User: I have an antibody Fv designed against a TipAS antibiotic-recognition domain-containing protein from Terrisporobacter petrolearius.

The target sequence, possibly a single domain, is: MLEECNSIFQELTDNMGSGAESQVIQELLIKWHQSLQYFYEPSLEVLRGLGKIYSYDPEFRKVFEAIDPELPNFPQSSINCYVDELEMRWLESQYEVLQE

The starting design is: VH: EVQLVESGAEVKKPGASVKVSCKASGYTSSIGIMHWVRQAPGQRLEWMGWIFFYIGDAKYSQKFQDRVTITRDTSASTAYMELSSLRSEDTAIYYCARNLEPENLFSPFIYLPVLAYWGQGTLVTVSS VL: QSALTQPASVSGSPGQSITISCTGTSSGVGDLKFVSWFQQHPGKAPKLMLYDVSKRPSGVSSRFSGSKSGNTASLTISGLQAEDEADYYCSSLAKGSQIVFGGGTKLTVL

Modelled complex:
Amino acid sequence: MLEECNSIFQELTDNMGSGAESQVIQELLIKWHQSLQYFYEPSLEVLRGLGKIYSYDPEFRKVFEAIDPELPNFPQSSINCYVDELEMRWLESQYEVLQE
Amino acid sequence: EVQLVESGAEVKKPGASVKVSCKASGYTSSIGIMHWVRQAPGQRLEWMGWIFFYIGDAKYSQKFQDRVTITRDTSASTAYMELSSLRSEDTAIYYCARNLEPENLFSPFIYLPVLAYWGQGTLVTVSS
Amino acid sequence: QSALTQPASVSGSPGQSITISCTGTSSGVGDLKFVSWFQQHPGKAPKLMLYDVSKRPSGVSSRFSGSKSGNTASLTISGLQAEDEADYYCSSLAKGSQIVFGGGTKLTVL
């Protein structure tokens, strides 16, 4: 289980060139989110916070800068896109309930 | 070298509260989970809760959730555990513990509940 | 009622190997997630010996090894030494993202 989660992170870095909003990245983030749920159910704020840490913590940032120095904020950008979609789906489900 | 230094021993009366601090140093990254674990004399270890240090989100043991509050001050690199409505059975050594320092940055699970580094322990005595 | 069951004590002679078991009950730890092992000498804080069943943190001797089969995790100490005499605790994740510890095993080196 832990080794499978490590491979998700490696696949994210291998596919950075597809872009933060790409389907391949967003599908990998679904798997990443599910892997955290094995240990802990993170709030959407925690997910955004992890994205910020991955992009701005010096040790994580060095990894992404070594892959592409023009995309140092890729982890934050991709996770925020993912969380924005989850929030939108939640809002849509609330509006459907209220309109009945 | 990762170090966790806890505040000094406390003597409290039943019904009071205690707040134990844990100052962290020697980390190479900001991602971390600080746990609080206690051990009454001759008893097993009991997990009380944890906090994502940078983010501030906390999770509590079901046993302690009504009486424990875990907080942190990121500028001081310090976490706090406050236990209220103290009873004599709360007499214990209170430890802080932190997840493993990330030698493998590609393993996000290494930041989640690994109690790799421990404080020296804070004895809290509750007596009348 | 402990969610993780360990033998109260085990003993062995210097140079022998011993195994300490940690068994999850059906009360929320049945599949033993993220098992860790801790060594505690008297008056000292616990020390992490193994995490995620079998992984050793830096600085822990290879004499310490771990395994899991079904709902039972095992800590094996080979080449027993006097300083291995201590209390040993297992831990696991439980339902509701709770962390639970076993009752501890006192290892005596005779």

How does it sit?

Reply: It lies across a largely helical, hydrophobic surface. Heavy CDR-H1 meets target Ile53, Asp57 and Phe60, while CDR-H2 covers target Tyr40 and the stretch from Val46 to Ile53. CDR-H3 reaches target Leu2, Phe9, Phe39 and the area around Phe60, and the light chain gathers at target Tyr38 and Phe39. Numbering runs sequentially along each chain.

All structures and effects on binding here are computed, not measured. Each variant is compared with the template, the best design so far.

User: Light Ser97, in CDR-L3, hydrogen-bonds to the backbone of target Phe39. What does S97G do?

Reply: It is predicted to be tolerated, ranking about level, and the template stays. Glycine only grazes target Phe39, so the hydrogen bond seems dispensable.

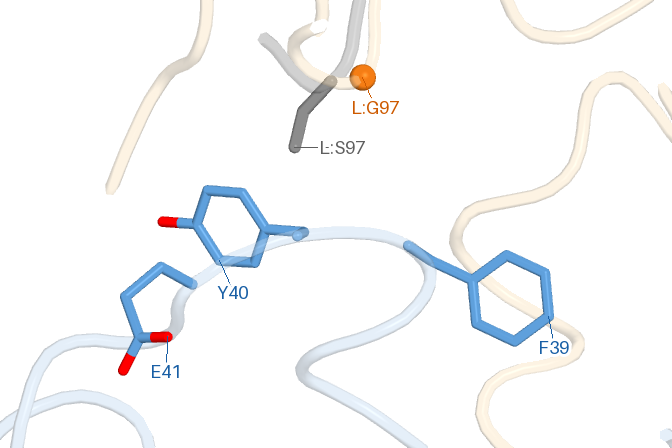
Light S97G near target Phe39, Tyr40 and Glu41, with the old side chain gray, the new one orange and target residues blue. Each close-up shows one of several predicted models, with close polar atoms joined by dashes; the discussion ignores those that don't recur across predictions.

User: Heavy Leu105, in CDR-H3, rests against target Glu59 and Phe60. What about L105P?

Reply: This variant is expected to be a much stronger binder and becomes the template. Proline nestles among target Phe9, Tyr54, Phe60, Val63 and Phe64. Its neighbor, heavy Phe106, gains contact with target Leu29 and a backbone hydrogen bond to target Tyr54. The rigid ring probably shapes the loop to fit this aromatic pocket.

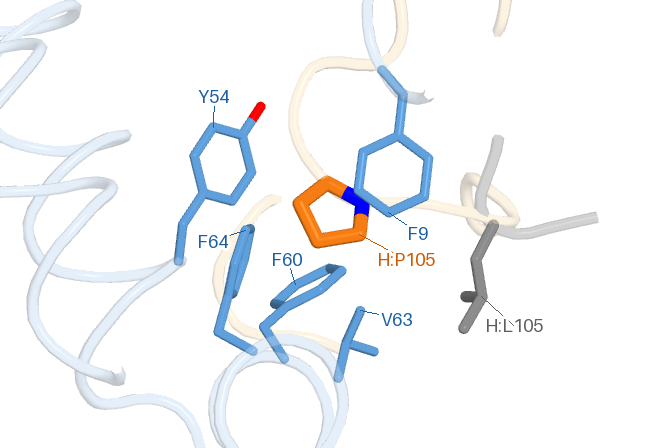
Heavy L105P with target Phe9, Tyr54, Phe60, Val63 and Phe64, the old binder overlaid on the new pose.

User: Heavy Tyr27, in CDR-H1, has no consistent target contact. How does Y27D fare?

Reply: It ranks worse and is dropped. Aspartate finds no partner either, and heavy Ser29 loses target Phe60. The tyrosine may support the loop's shape, or the new charge may be unwelcome near target Asp57 and Glu59.

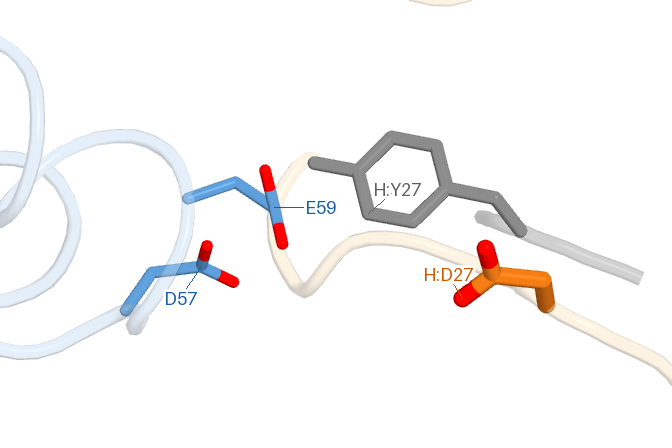
Heavy Y27D near target Asp57 and Glu59.

User: Light Leu93, in CDR-L3, leans on target Phe39. What happens with L93I?

Reply: The predicted effect is neutral, so leucine stays. Isoleucine keeps the contact, suggesting that either hydrophobic shape suits this ring.

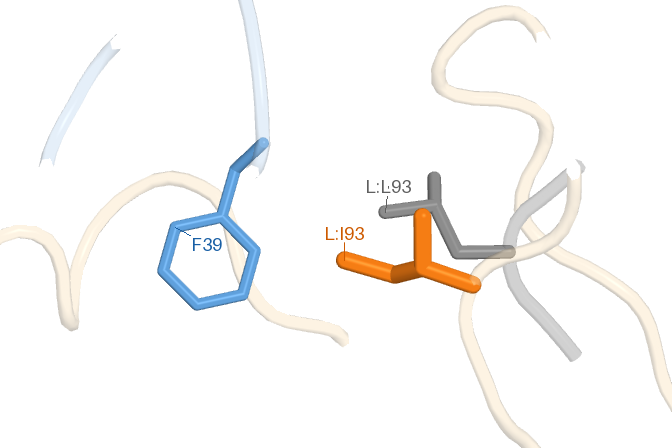
Light L93I beside target Phe39.

User: Heavy Ser107, in CDR-H3, just brushes target Trp32, Leu36 and Tyr54. And S107D?

Reply: That is expected to reduce affinity and is not kept. Aspartate makes no lasting contact, and heavy Ile31 loses target Tyr54. A charge is probably hard to accommodate in such hydrophobic surroundings.

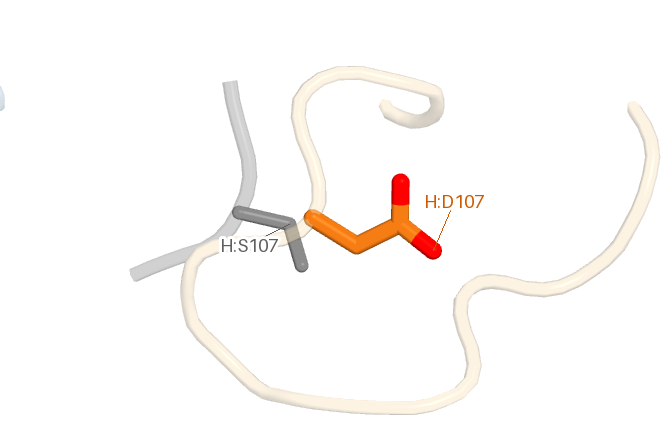
Heavy S107D, with no target residue close enough to draw.

User: Heavy Phe106 now sits among target Leu12, Leu29, Trp32, Tyr54, Phe64, Pro75 and Ile79, its backbone hydrogen-bonding to Trp32 and Tyr54. What does F106L do?

Reply: It is predicted to be severely damaging, and phenylalanine stays. The pose shifts, and leucine touches only target Val63 and Phe64, without those hydrogen bonds. Hydrophobicity alone seems insufficient; the pocket likely needs the large, flat ring.

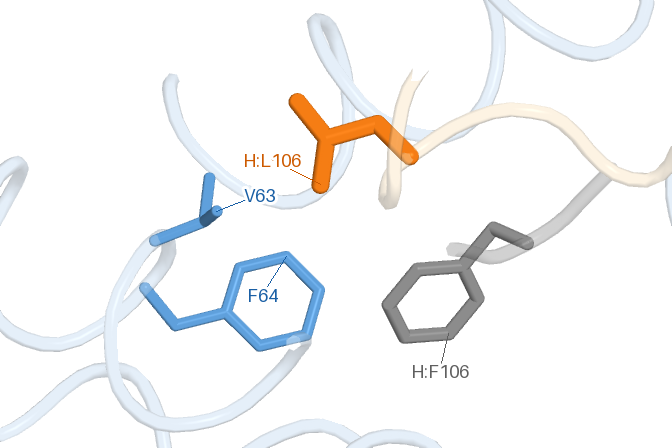
Heavy F106L with target Val63 and Phe64, the old binder overlaid on the new pose.

User: Back at heavy Ser107, with its light touch on target Trp32, Leu36 and Tyr54, what about S107G?

Reply: The variant ranks far worse and is set aside. Glycine merely skims target Cys5. The contacts don't explain so large a drop, though added flexibility could unsettle the loop beside heavy Phe106.

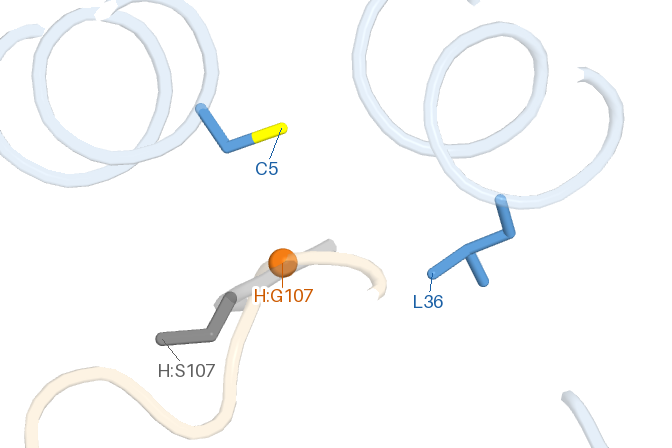
Heavy S107G near target Cys5 and Leu36.

User: Heavy Ser30, in CDR-H1, touches target Ile53 and hydrogen-bonds to target Asp57 through both backbone and side chain. How about S30D?

Reply: The predicted effect is negative, so serine remains. The backbone bond survives, but the side-chain bond and the Ile53 contact go. A hydrogen-bond donor gives way to a negative charge beside target Asp57, which probably repels it.

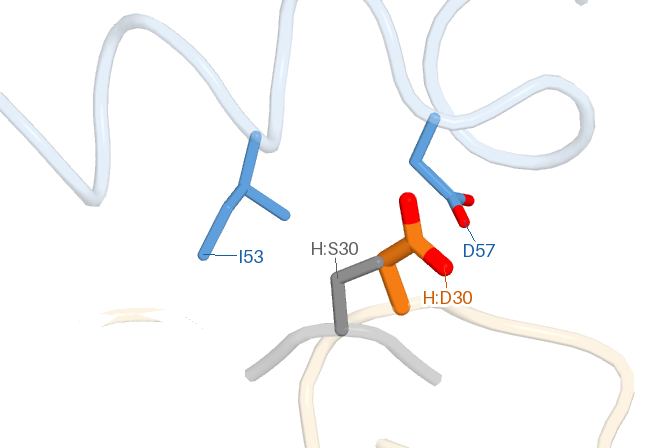
Heavy S30D with target Ile53 and Asp57.

User: Heavy Ile110, in CDR-H3, lies against target Leu2. What comes of I110S?

Reply: It is predicted to be advantageous, and the template now carries it along with heavy L105P. Serine contacts target Phe39 instead, and heavy Phe52 regains target Val46, although heavy Tyr54 loses target Ile53. A smaller side chain may let the loop settle closer to Phe39.

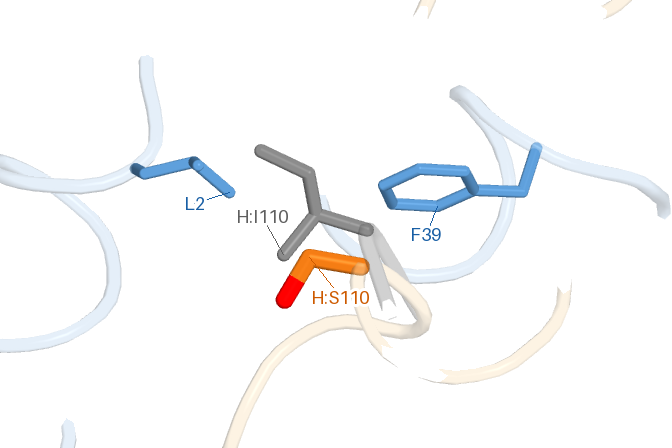
Heavy I110S with target Leu2 and Phe39.

User: Heavy Thr28, in CDR-H1, is only just in reach of target Asp57 and Glu59. What about T28I?

Reply: This is expected to be a weaker binder and is not adopted. Isoleucine has no stable target contact. A small polar residue plausibly suits this acidic edge better.

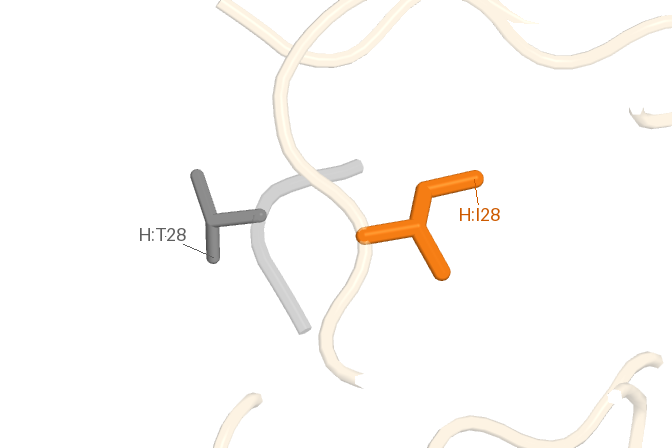
Heavy T28I, with no target residue near enough to show.

User: Light Phe34, in CDR-L1, contacts target Leu2, Tyr38 and Phe39. How does F34L do?

Reply: It is expected to reduce affinity sharply, so the template stands. Leucine holds only target Phe39, and heavy Phe109 loses target Leu36 and Phe39. The aromatic ring appears to span this patch and may also brace CDR-H3.

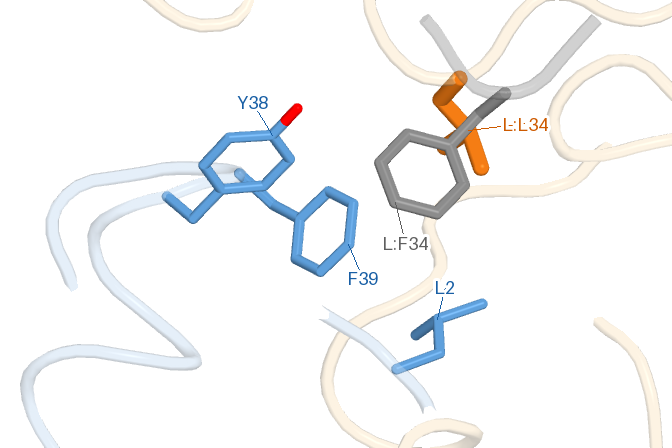
Light F34L with target Leu2, Tyr38 and Phe39.

User: Heavy Ser107 still sits at the fringe of target Trp32, Leu36 and Tyr54. What does S107N do?

Reply: It ranks worse, and serine is retained. Asparagine hydrogen-bonds to the backbone of target Ser35 and meets Leu36 and Phe39. However, the pose shifts, and CDR-H1 loses contacts with target Ile53, Asp57 and Phe60. Taken with aspartate and glycine, this suggests that serine fits a tight turn without loosening it.

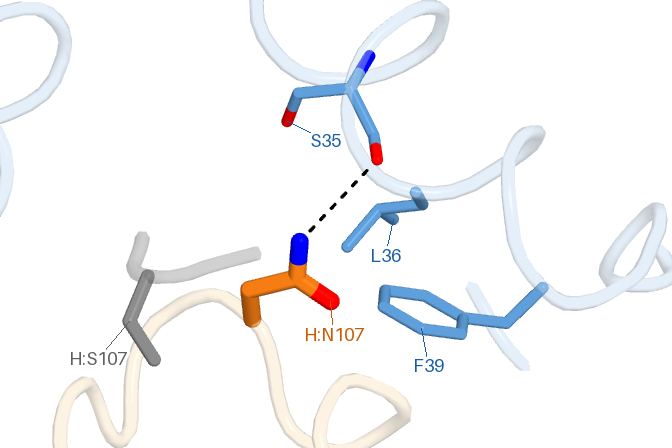
Heavy S107N with target Ser35, Leu36 and Phe39.

User: Heavy Phe109, in CDR-H3, is surrounded by target Leu36, Phe39, Tyr40, Pro42 and Leu50. And F109A?

Reply: The mutation is predicted to be damaging and is left out. Alanine reaches only target Phe39, probably leaving a hydrophobic hollow unfilled.

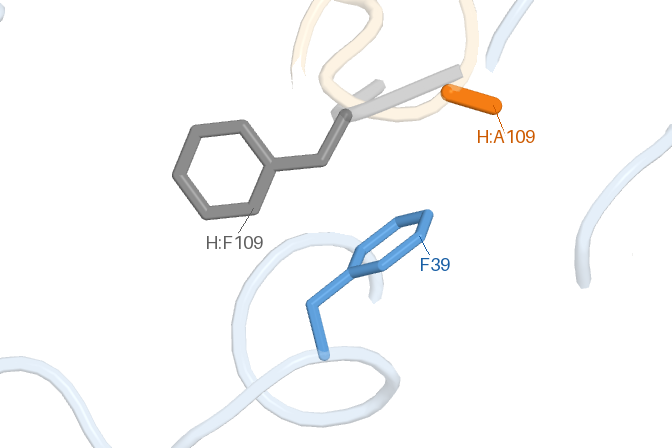
Heavy F109A with target Phe39, the old binder overlaid on the new pose.

User: Heavy Phe52, in CDR-H2, rests on target Tyr40 and Val46. What happens with F52L?

Reply: A weaker binder is expected, so phenylalanine stays. Leucine makes only glancing contact with both, apparently lacking the ring's reach. A new hydrogen bond from heavy Asp57 to target Tyr40 does not make up the difference.

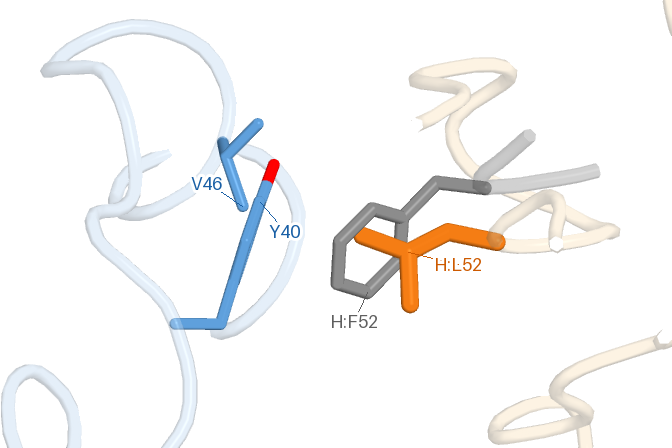
Heavy F52L with target Tyr40 and Val46.

User: Heavy Phe106 occupies the pocket lined by target Phe9, Leu12, Leu29, Trp32, Tyr54, Phe64, Pro75 and Ile79. What about F106R?

Reply: The predicted effect is strongly negative, and the variant is discarded. The binder moves, leaving arginine with just a faint touch on target Val63. Burying a charge here is likely costly, and like leucine, arginine lacks the aromatic ring.

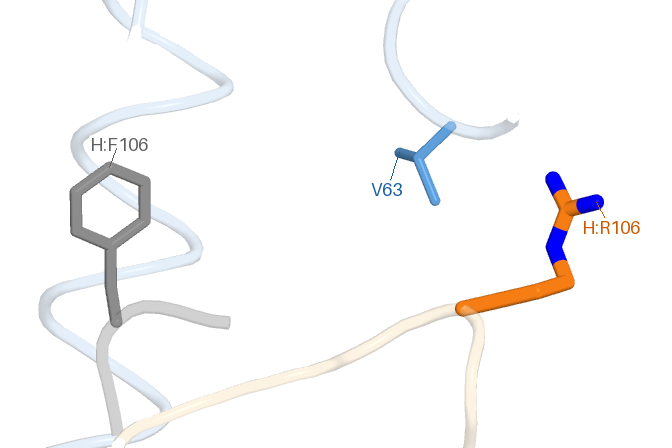
Heavy F106R with target Val63, the old binder overlaid on the new pose.

User: Heavy Pro105 sits against target Phe9, Tyr54, Phe60 and Phe64. How does P105I compare?

Reply: It ranks worse, so proline is kept. Isoleucine retains target Tyr54 and Phe60 and adds a backbone hydrogen bond to that tyrosine, but loses Phe9 and Phe64. Since leucine also trails proline, the ring's compact shape and restraint probably matter more than hydrophobic bulk.

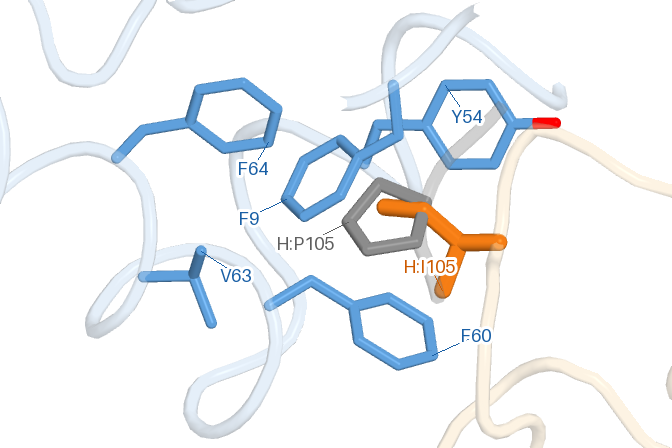
Heavy P105I with target Phe9, Tyr54, Phe60, Val63 and Phe64.

User: Heavy Ser110 touches target Phe39. What does S110M do?

Reply: It is expected to reduce affinity and is not carried forward. Methionine finds no regular partner, and light Phe34 loses target Phe39. As with isoleucine, a bulkier side chain seems to fit less well.

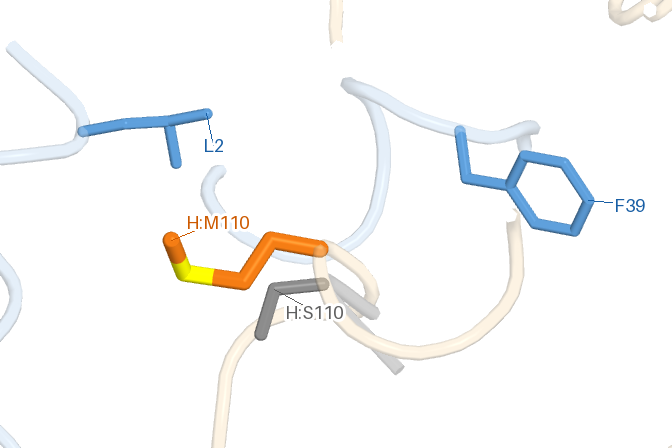
Heavy S110M near target Leu2 and Phe39.

User: Light Ser97 hydrogen-bonds to the backbone of target Phe39 and now also touches Tyr40. What about S97Y?

Reply: This variant ranks much worse, leaving the template unchanged. Tyrosine scarcely meets target Phe39, and heavy Phe52 loses target Tyr40. Glycine is tolerated without the hydrogen bond in the starting design, so bulk is the likelier problem.

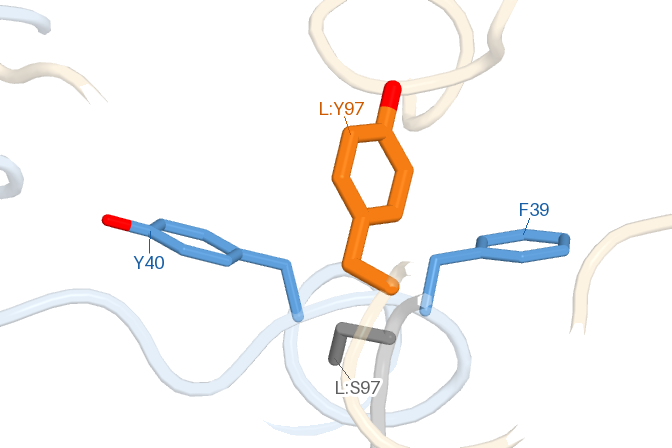
Light S97Y with target Phe39 and Tyr40.

User: Which design is best overall, and what does this target want?

Reply: The best combines heavy L105P and I110S. It ranks far better than the start, with a moderately confident predicted interface.

Its sequence is: VH: EVQLVESGAEVKKPGASVKVSCKASGYTSSIGIMHWVRQAPGQRLEWMGWIFFYIGDAKYSQKFQDRVTITRDTSASTAYMELSSLRSEDTAIYYCARNLEPENPFSPFSYLPVLAYWGQGTLVTVSS VL: QSALTQPASVSGSPGQSITISCTGTSSGVGDLKFVSWFQQHPGKAPKLMLYDVSKRPSGVSSRFSGSKSGNTASLTISGLQAEDEADYYCSSLAKGSQIVFGGGTKLTVL

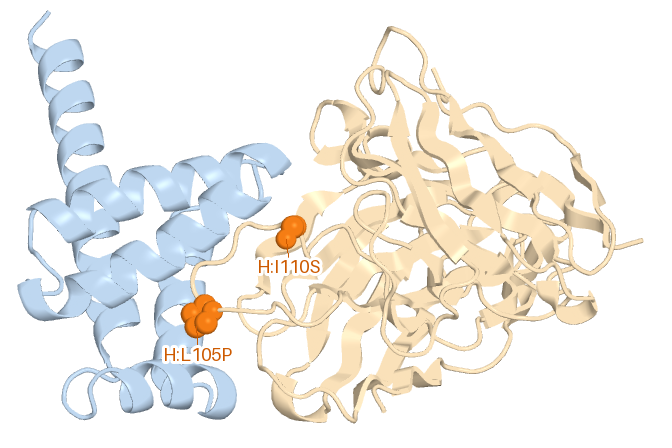
The final complex, with the target pale blue, the binder pale orange and side chains that differ from the start as orange spheres.

The predictions favor an interface centered on CDR-H3. Heavy Pro105 fits against target Phe9, Tyr54, Phe60 and Phe64, heavy Phe106 fills the pocket by target Leu29 and Trp32, and heavy Phe109 occupies the hollow between target Leu36 and Leu50. Aromatic rings are also preferred at heavy 52 and light 34, around target Tyr38, Phe39 and Tyr40, and heavy Tyr27 is worth keeping despite its lack of direct contact.

Between these anchors, the predictions favor small residues: serine at heavy 107 and 110, serine or glycine at light 97, and heavy Thr28 and Ser30 by target Asp57. Light 93 accepts leucine or isoleucine. They disfavor shrinking the aromatic anchors, putting charge in the hydrophobic pocket or acid near target Asp57, placing glycine at heavy 107, and adding bulk at heavy 110 or light 97.